# Mutating a nanobody against an L7ae-like ribosomal protein

The target was the 50S ribosomal protein L7ae-like protein from Oscillospiraceae.

Target sequence: MEDTHSLHPRVTGLRQTQKAVAKGLAARVYLACDADPALTEPLAQLCRQAGIPVEQGITMSRLGQACRIDVGCAAAAELKPQ

Starting nanobody, numbered sequentially along the chain: QVQLVESGGGLVQAGGSLRLSCAASGSIDSIYTMGWYRQAPGKERELVAAIFTIGGSTYYADSVKGRFTISRDNAKNTVYLQMNSLKPEDTAVYYCAAYLDDNTPGYWGQGTQVTVSS

Predicted starting complex, target first:
Amino acid sequence: MEDTHSLHPRVTGLRQTQKAVAKGLAARVYLACDADPALTEPLAQLCRQAGIPVEQGITMSRLGQACRIDVGCAAAAELKPQ
Amino acid sequence: QVQLVESGGGLVQAGGSLRLSCAASGSIDSIYTMGWYRQAPGKERELVAAIFTIGGSTYYADSVKGRFTISRDNAKNTVYLQMNSLKPEDTAVYYCAAYLDDNTPGYWGQGTQVTVSS
Repeated sequence: MEDTHSLHPRVTGLRQTQKAVAKGLAARVYLACDADPALTEPLAQLCRQAGIPVEQGITMSRLGQACRIDVGCAAAAELKPQ
Repeated sequence: QVQLVESGGGLVQAGGSLRLSCAASGSIDSIYTMGWYRQAPGKERELVAAIFTIGGSTYYADSVKGRFTISRDNAKNTVYLQMNSLKPEDTAVYYCAAYLDDNTPGYWGQGTQVTVSS
């Protein structure tokens, strides 16, 4: 991805992010601050249990833009190298 | 689409227990998370507990930790909220909600009243 601090390599969206976290593949997770807490809070808890850093200062719209998708997203993850 | 039907609300004395149920029907294979919200008179709706449908990770609001337990019966697509050690401040309408993905508005039940008397 480009030099605007785009996520590399990454998955986008709640489902893909949850899968990456559950499989131990996520290095860092972004959770949208304006998403419904039922969407993001169980994932935040999973990340805390796994010791994965979570950043929560970004909106759904801006996180979607950072992931280069046409819609907002509630979560995204940067994956571990390999 | 998804339909949610809550049951189990009622009047209970402080210190008592209730078990709420939320049965989901319709296009239920796509549900990502289910949860319980509550709204007391004059207060904003708040998330009480939530559970992922895959993996089963849970979340609880600080005000209910250790007293409430959310669980899911996968075979019945039903989510439960076991509420123990109830307090008058738990009095509220409790709503079941289900979400499919990042961008779909949640589906909501009609709500069930829980009233805890001293």

Binding was never measured; all structures and effects described here came from computational prediction.

## Trial 1: T33M and D102T

T33M with D102T was predicted to weaken binding greatly. In the parent, CDR1 residue T33 hydrogen-bonded to the backbone of target A38 and rested against L39. CDR3 residue D102 lay along target G13, L14, C73 and A74, hydrogen-bonding to the L14 and A74 backbones. The variant could not be placed reliably, so its contacts offered no explanation. Both mutations were discarded.

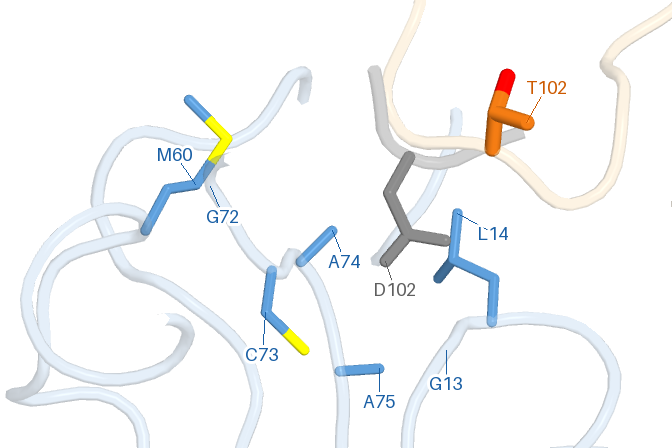
D102T near target G13, L14, C73 and A74, with the old side chain gray, the new one orange and target residues blue. These views use one predicted model apiece and draw its polar contacts as dashes; some don't hold up in repeat predictions, and the text doesn't count them.

## Trial 2: Y59W and Y99N

The predicted effect of Y59W with Y99N was strongly detrimental. Y59 in CDR2 had covered target E41 and P42, while Y99 in CDR3 had hydrogen-bonded to target D36 and leaned on A38 and L39. Asparagine lacks the reach and flat surface of tyrosine, and tryptophan needs more room. With no dependable model of the complex, neither could be singled out, and the parent stayed.

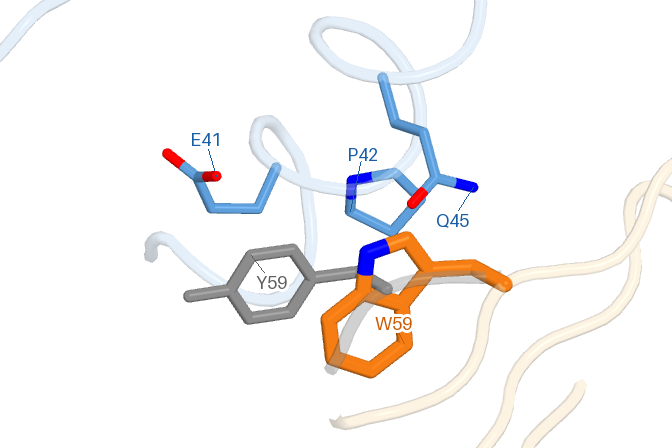
Y59W beside target E41, P42 and Q45.

## Trial 3: I31L and F52L

With I31L and F52L, predicted affinity was higher than the parent's. Position 31 in CDR1 only grazed target R15, before and after. In CDR2, F52 had touched target Q18, P42 and L43, whereas L52 met only P42. The smaller side chain may have settled more easily against the helix, but the contacts did not explain the gain or divide the credit. Both mutations were carried forward.

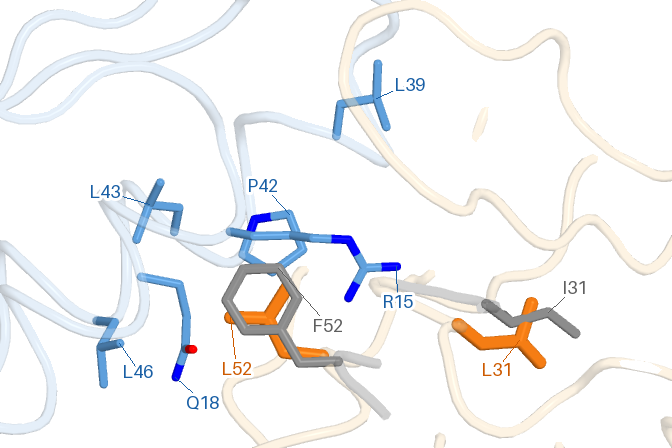
F52L and I31L with target R15, Q18, P42 and L43.

## Trial 4: Y32F

Y32F strengthened predicted binding. In the current parent, this CDR1 ring lay against target L14, R15, Q18 and L39, and phenylalanine kept all but L39. The tyrosine hydroxyl had shown no hydrogen bond to the target. Burying an unpaired polar group costs favorable interactions with water, so removing it plausibly helped. This variant became the parent.

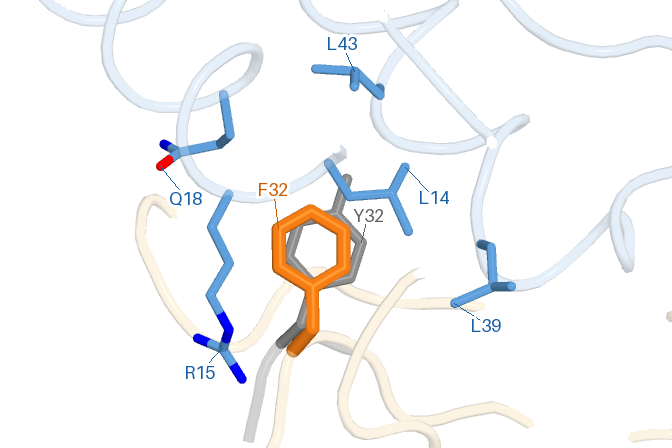
Y32F among target L14, R15, Q18 and L39.

## Trial 5: T33L and D102V

The modelled effect of T33L with D102V on binding was severely detrimental. Binder T33 had hydrogen-bonded to the backbone of target A38, and binder D102 to those of L14 and A74. Neither replacement side chain can form hydrogen bonds. As in trial 1, no reliable arrangement emerged, leaving the responsible position uncertain. The pair was dropped.

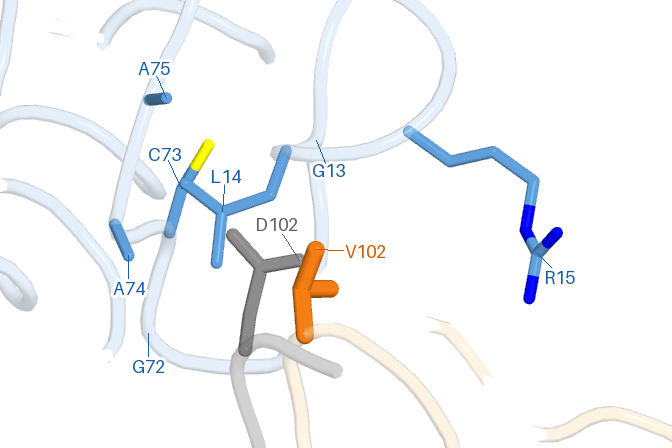
D102V near target G13, L14, C73 and A74.

## Trial 6: L100V and D102Q

Predicted affinity with L100V and D102Q was similar to the parent's. In CDR3, L100 had bonded to target R15 through its main chain, while V100 only brushed it. Q102 gave up the aspartate's bonds to target L14 and A74, touched M60 and A74, and bonded to the G72 backbone, which binder N103 released. A longer polar residue could apparently find another partner in this loop. The parent was retained.

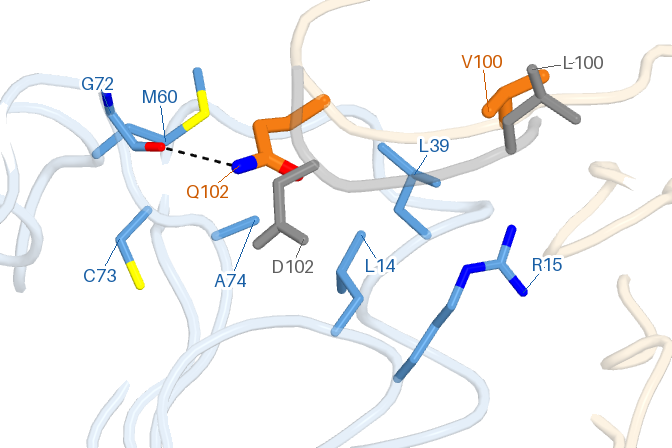
D102Q and L100V with target R15, M60, G72 and A74.

## Trial 7: T33V

T33V left predicted binding essentially unchanged. Valine lost the hydrogen bond to target A38 but nestled against A38 and L39. Elsewhere, binder A50 lost contact with target A38 and P42, and binder S57 lost its bond to P42. Since valine has nearly the shape of threonine, compactness may have mattered more here than the hydroxyl. That would fit trials 1 and 5, although both also altered position 102. T33 was kept.

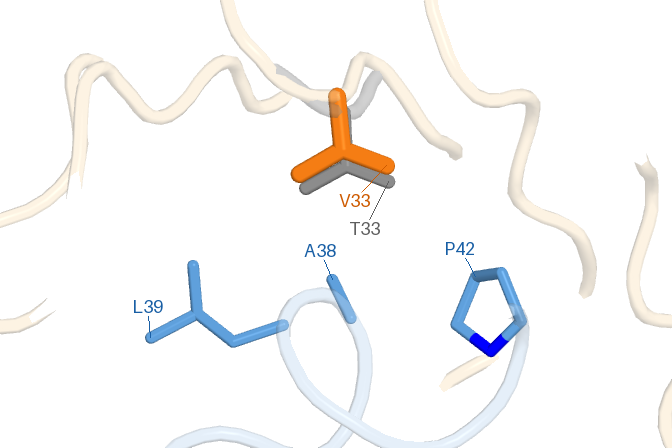
T33V beside target A38, L39 and P42.

## Trial 8: L52M and Y59K

The computed effect of L52M with Y59K was highly detrimental. Binder M52 spread beyond target P42 to Q18, L43 and L46. Binder K59 stayed against target E41 and P42, as tyrosine had, but formed no salt bridge with the glutamate. Ordering two flexible side chains may have been costly, though the contacts themselves did not account for the loss. Neither was adopted.

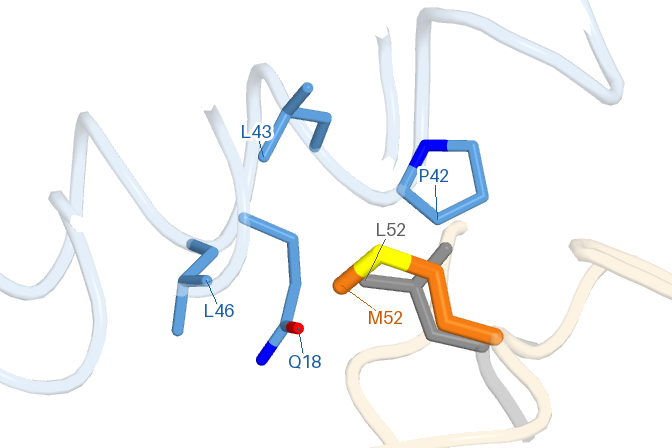
L52M among target Q18, P42, L43 and L46.

## Trial 9: G106L

With G106L, predicted affinity was far lower than the parent's. This CDR3 glycine had no consistent contact with the target, and leucine merely skimmed target D36. Glycine permits backbone conformations that other residues resist, so the mutation may have strained the loop carrying binder Y99 and D102. The glycine remained.

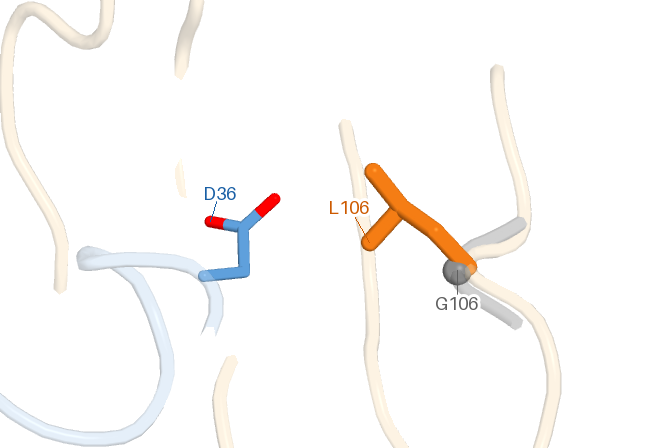
G106L near target D36.

## Trial 10: S30T and S57N

S30T with S57N left modelled binding about the same. Position 30 in CDR1 bonded to target R15 through its main chain, which threonine preserved. In CDR2, S57 had hydrogen-bonded to the backbones of target P42 and L46, whereas N57 simply rested on L46. Those bonds therefore seemed dispensable, and the parent was unchanged.

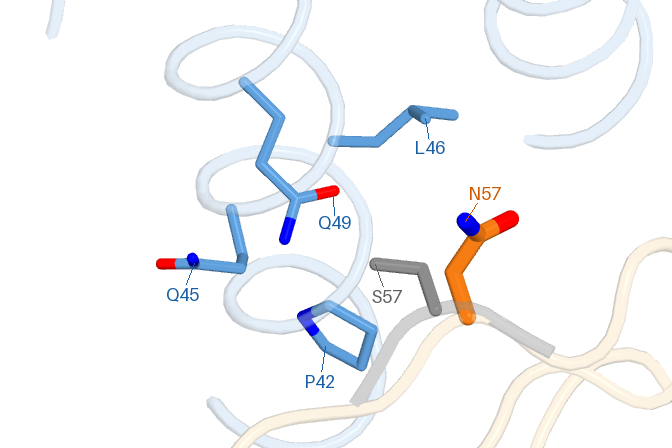
S57N beside target P42, Q45 and L46.

## Trial 11: L31F and L52K

The predicted effect of L31F with L52K was sharply detrimental. Binder L31 had been at the edge of target R15, and binder L52 against P42. Lysine would bring a charge to a largely nonpolar patch, and phenylalanine might crowd CDR1. Both ideas remained conjecture because the variant's placement was too uncertain to interpret. It was set aside.

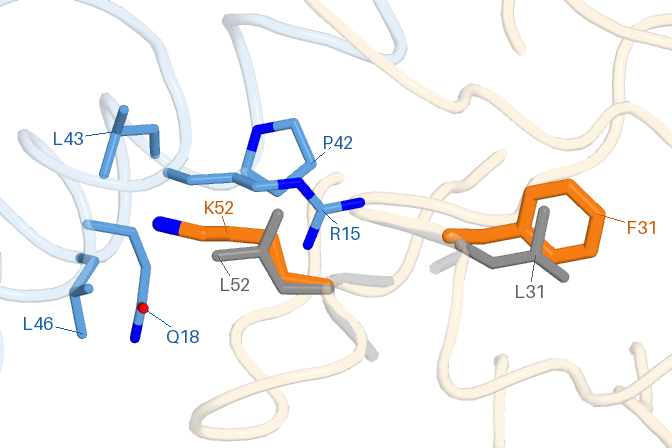
L52K and L31F, laid onto the parent's pose, with target R15, Q18 and P42.

## Trial 12: I28T and S57T

Predicted affinity with I28T and S57T was higher than the parent's. Neither residue at CDR1 position 28 made lasting target contact. Binder T57 exchanged the serine's hydrogen bonds for close contact with target Q45 and L46, while binder T33 no longer pressed against A38. The added methyl group may have suited the helix surface, but an indirect contribution from T28 could not be excluded. Both entered the parent.

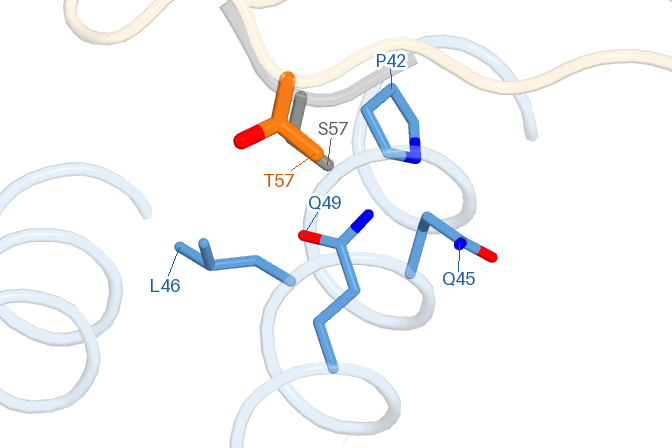
S57T beside target P42, Q45 and L46.

## Trial 13: Y99G

Y99G was predicted to weaken binding. Removing the ring erased its hydrogen bond to target D36 and its cover over A38 and L39, leaving only a faint touch on L39. Framework residue Y37 of the binder switched its hydrogen bond from target A38 to D36 and lost P37, while binder T33 shifted from L39 toward A38. These adjustments apparently could not replace the tyrosine, which was retained.

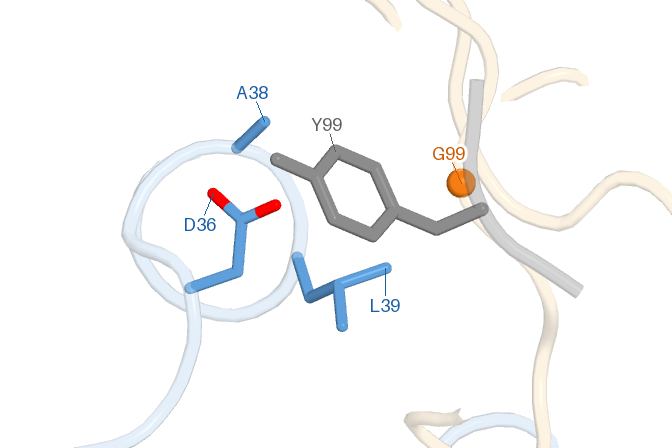
Y99G with target D36, A38 and L39.

## Trial 14: I54D

The predicted effect of I54D on binding was neutral. In CDR2, I54 had scarcely reached target Q18, and D54 hydrogen-bonded to it through the binder's main chain. Tolerance of so large a chemical change suggested that the side chain was mostly exposed to solvent. The mutation was not carried forward.

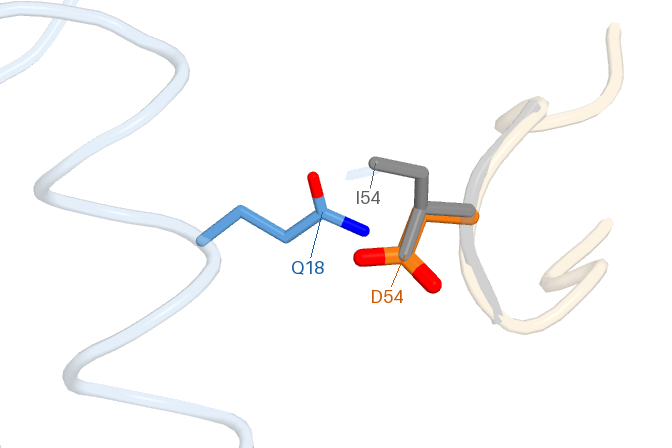
I54D near target Q18.

## Trial 15: S30N and Y59T

With S30N and Y59T, computed affinity was similar to the parent's. Binder N30 kept the main-chain bond to target R15, and binder T59 still met E41 and P42, although binder T33 lost contact with L39. Position 59 thus appeared not to require an aromatic ring. The parent stayed.

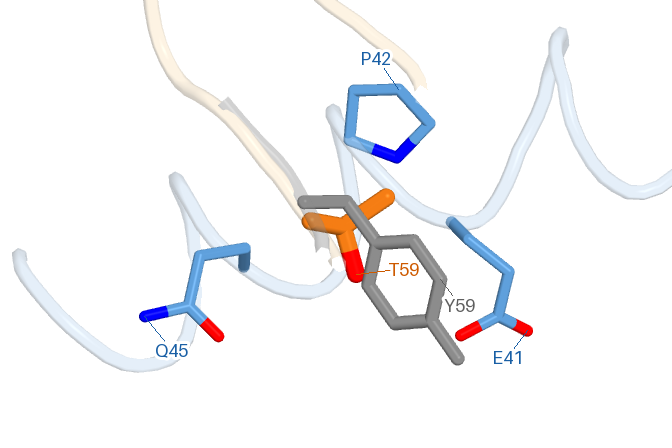
Y59T beside target E41, P42 and Q45.

## Trial 16: L31Y and A50N

L31Y with A50N greatly weakened predicted binding. Binder Y31 only skirted target R15 and Q18. In CDR2, A50 had fitted against target A38 and P42; N50 lost P42 and bonded to the A38 backbone. Binder T33 lost its own bond there and its L39 contact, and binder Y37 lost P37.

Binder D29 gained a main-chain bond to target R15, and binder F32 gained one to Q18 and touched L39. Asparagine may have displaced T33, but an aromatic residue at 31 had also accompanied the loss in trial 11. Both mutations were rejected.

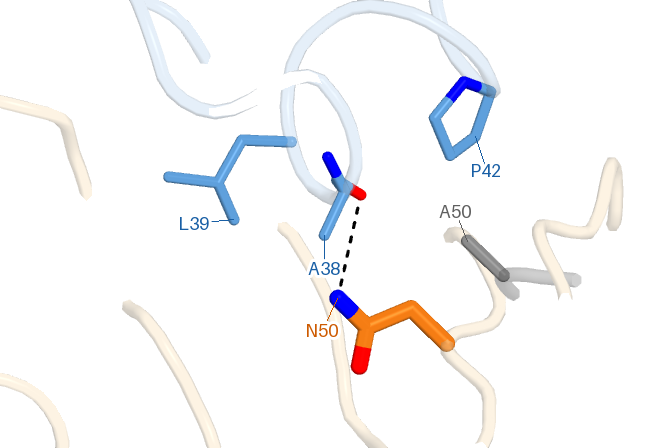
A50N with target A38, L39 and P42.

## Trial 17: I54L and Y59W

The modelled effect of I54L with Y59W on binding was neutral. Binder L54 settled against target Q18 and gained a main-chain bond to it. Binder W59 covered target E41 and P42 as tyrosine had, while binder A50 lost contact with A38. Tolerance of W59 pointed to Y99N as the likelier problem in trial 2, although the backgrounds differed. The parent was kept.

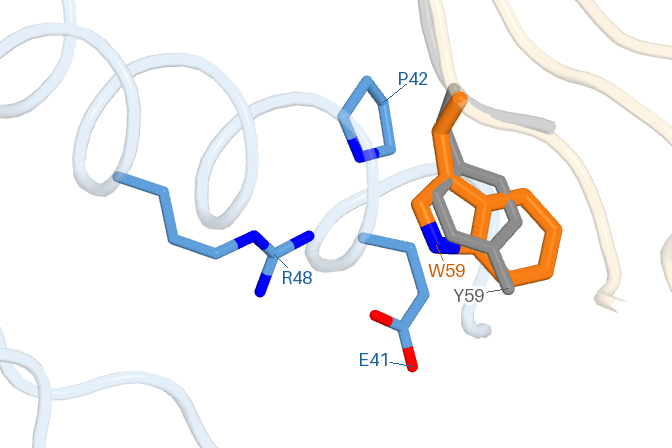
Y59W beside target E41, P42 and R48.

## Trial 18: T57S and D101E

Predicted affinity with T57S and D101E was much lower than the parent's. Binder S57 regained a bond to the target P42 backbone but lost Q45. In CDR3, D101 had lightly touched target L14 and L39, whereas E101 formed a salt bridge with R15. Binder Y37 moved its bond from target A38 to D36 and lost P37, framework L47 lost target E41, and binder T33 gained contact with A38.

Reaching R15 may have pulled the interface out of register, though reverting position 57 could also have contributed. Neither mutation was kept.

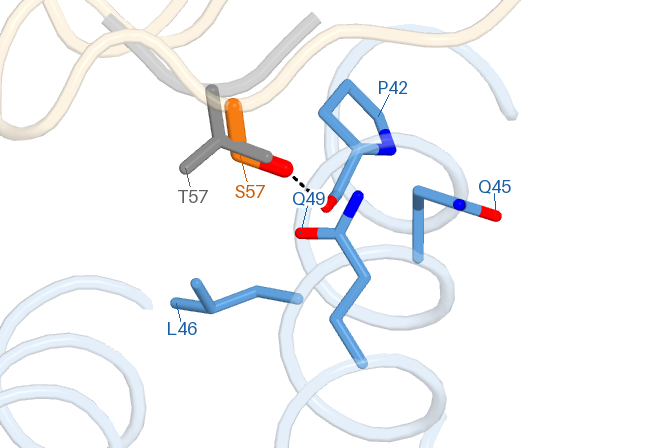
T57S beside target P42, Q45 and L46.

## The final design

The best design came from trial 12 and carried I28T, I31L, Y32F, F52L and S57T. It was predicted to bind far better than the starting nanobody, with a confidently modelled interface.

Final sequence: QVQLVESGGGLVQAGGSLRLSCAASGSTDSLFTMGWYRQAPGKERELVAAILTIGGTTYYADSVKGRFTISRDNAKNTVYLQMNSLKPEDTAVYYCAAYLDDNTPGYWGQGTQVTVSS

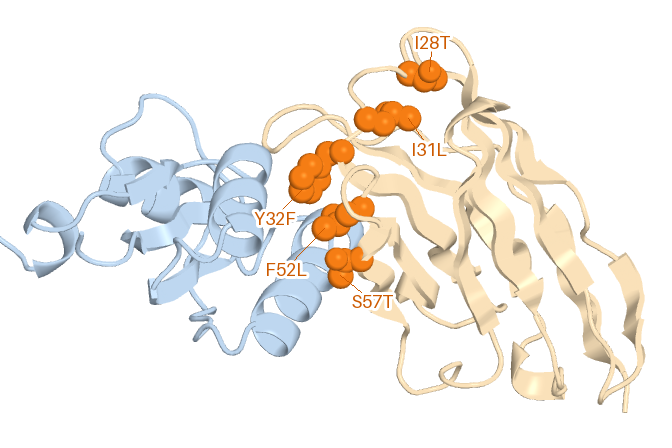
The final complex, with the target pale blue, the binder pale orange and side chains that differ from the start as orange spheres.

## What this target wants from a binder

The predictions favored a ring without a hydroxyl at binder position 32, against target L14, R15 and Q18, and tyrosine at 99, over target D36, A38 and L39. Single mutations supported both preferences, as well as glycine over leucine at 106.

Along the target helix beginning at P37, the models favored compact side chains: threonine or valine at binder position 33, alanine at 50, leucine at 52 and threonine at 57. The last three rested on paired mutations and were less certain. Framework residues Y37 and L47, never varied, completed this surface. Against the target loop from V71 to A74, binder D102 and N103 supplied hydrogen bonds to the backbone, and glutamine was tolerated at 102. Binder positions 30 and 100 held target R15 through their main chains, and positions 30, 54 and 59 accepted varied side chains.

The predictions argued for caution with aromatics at 31, larger residues at 33 and 50, methionine or lysine at 52, lysine at 59, glutamate at 101, and threonine or valine at 102, although each was tested only in a pair. Extra hydrogen bonds or a new salt bridge did not ensure better predicted binding, particularly when the existing contacts around target P37 and A38 were disturbed.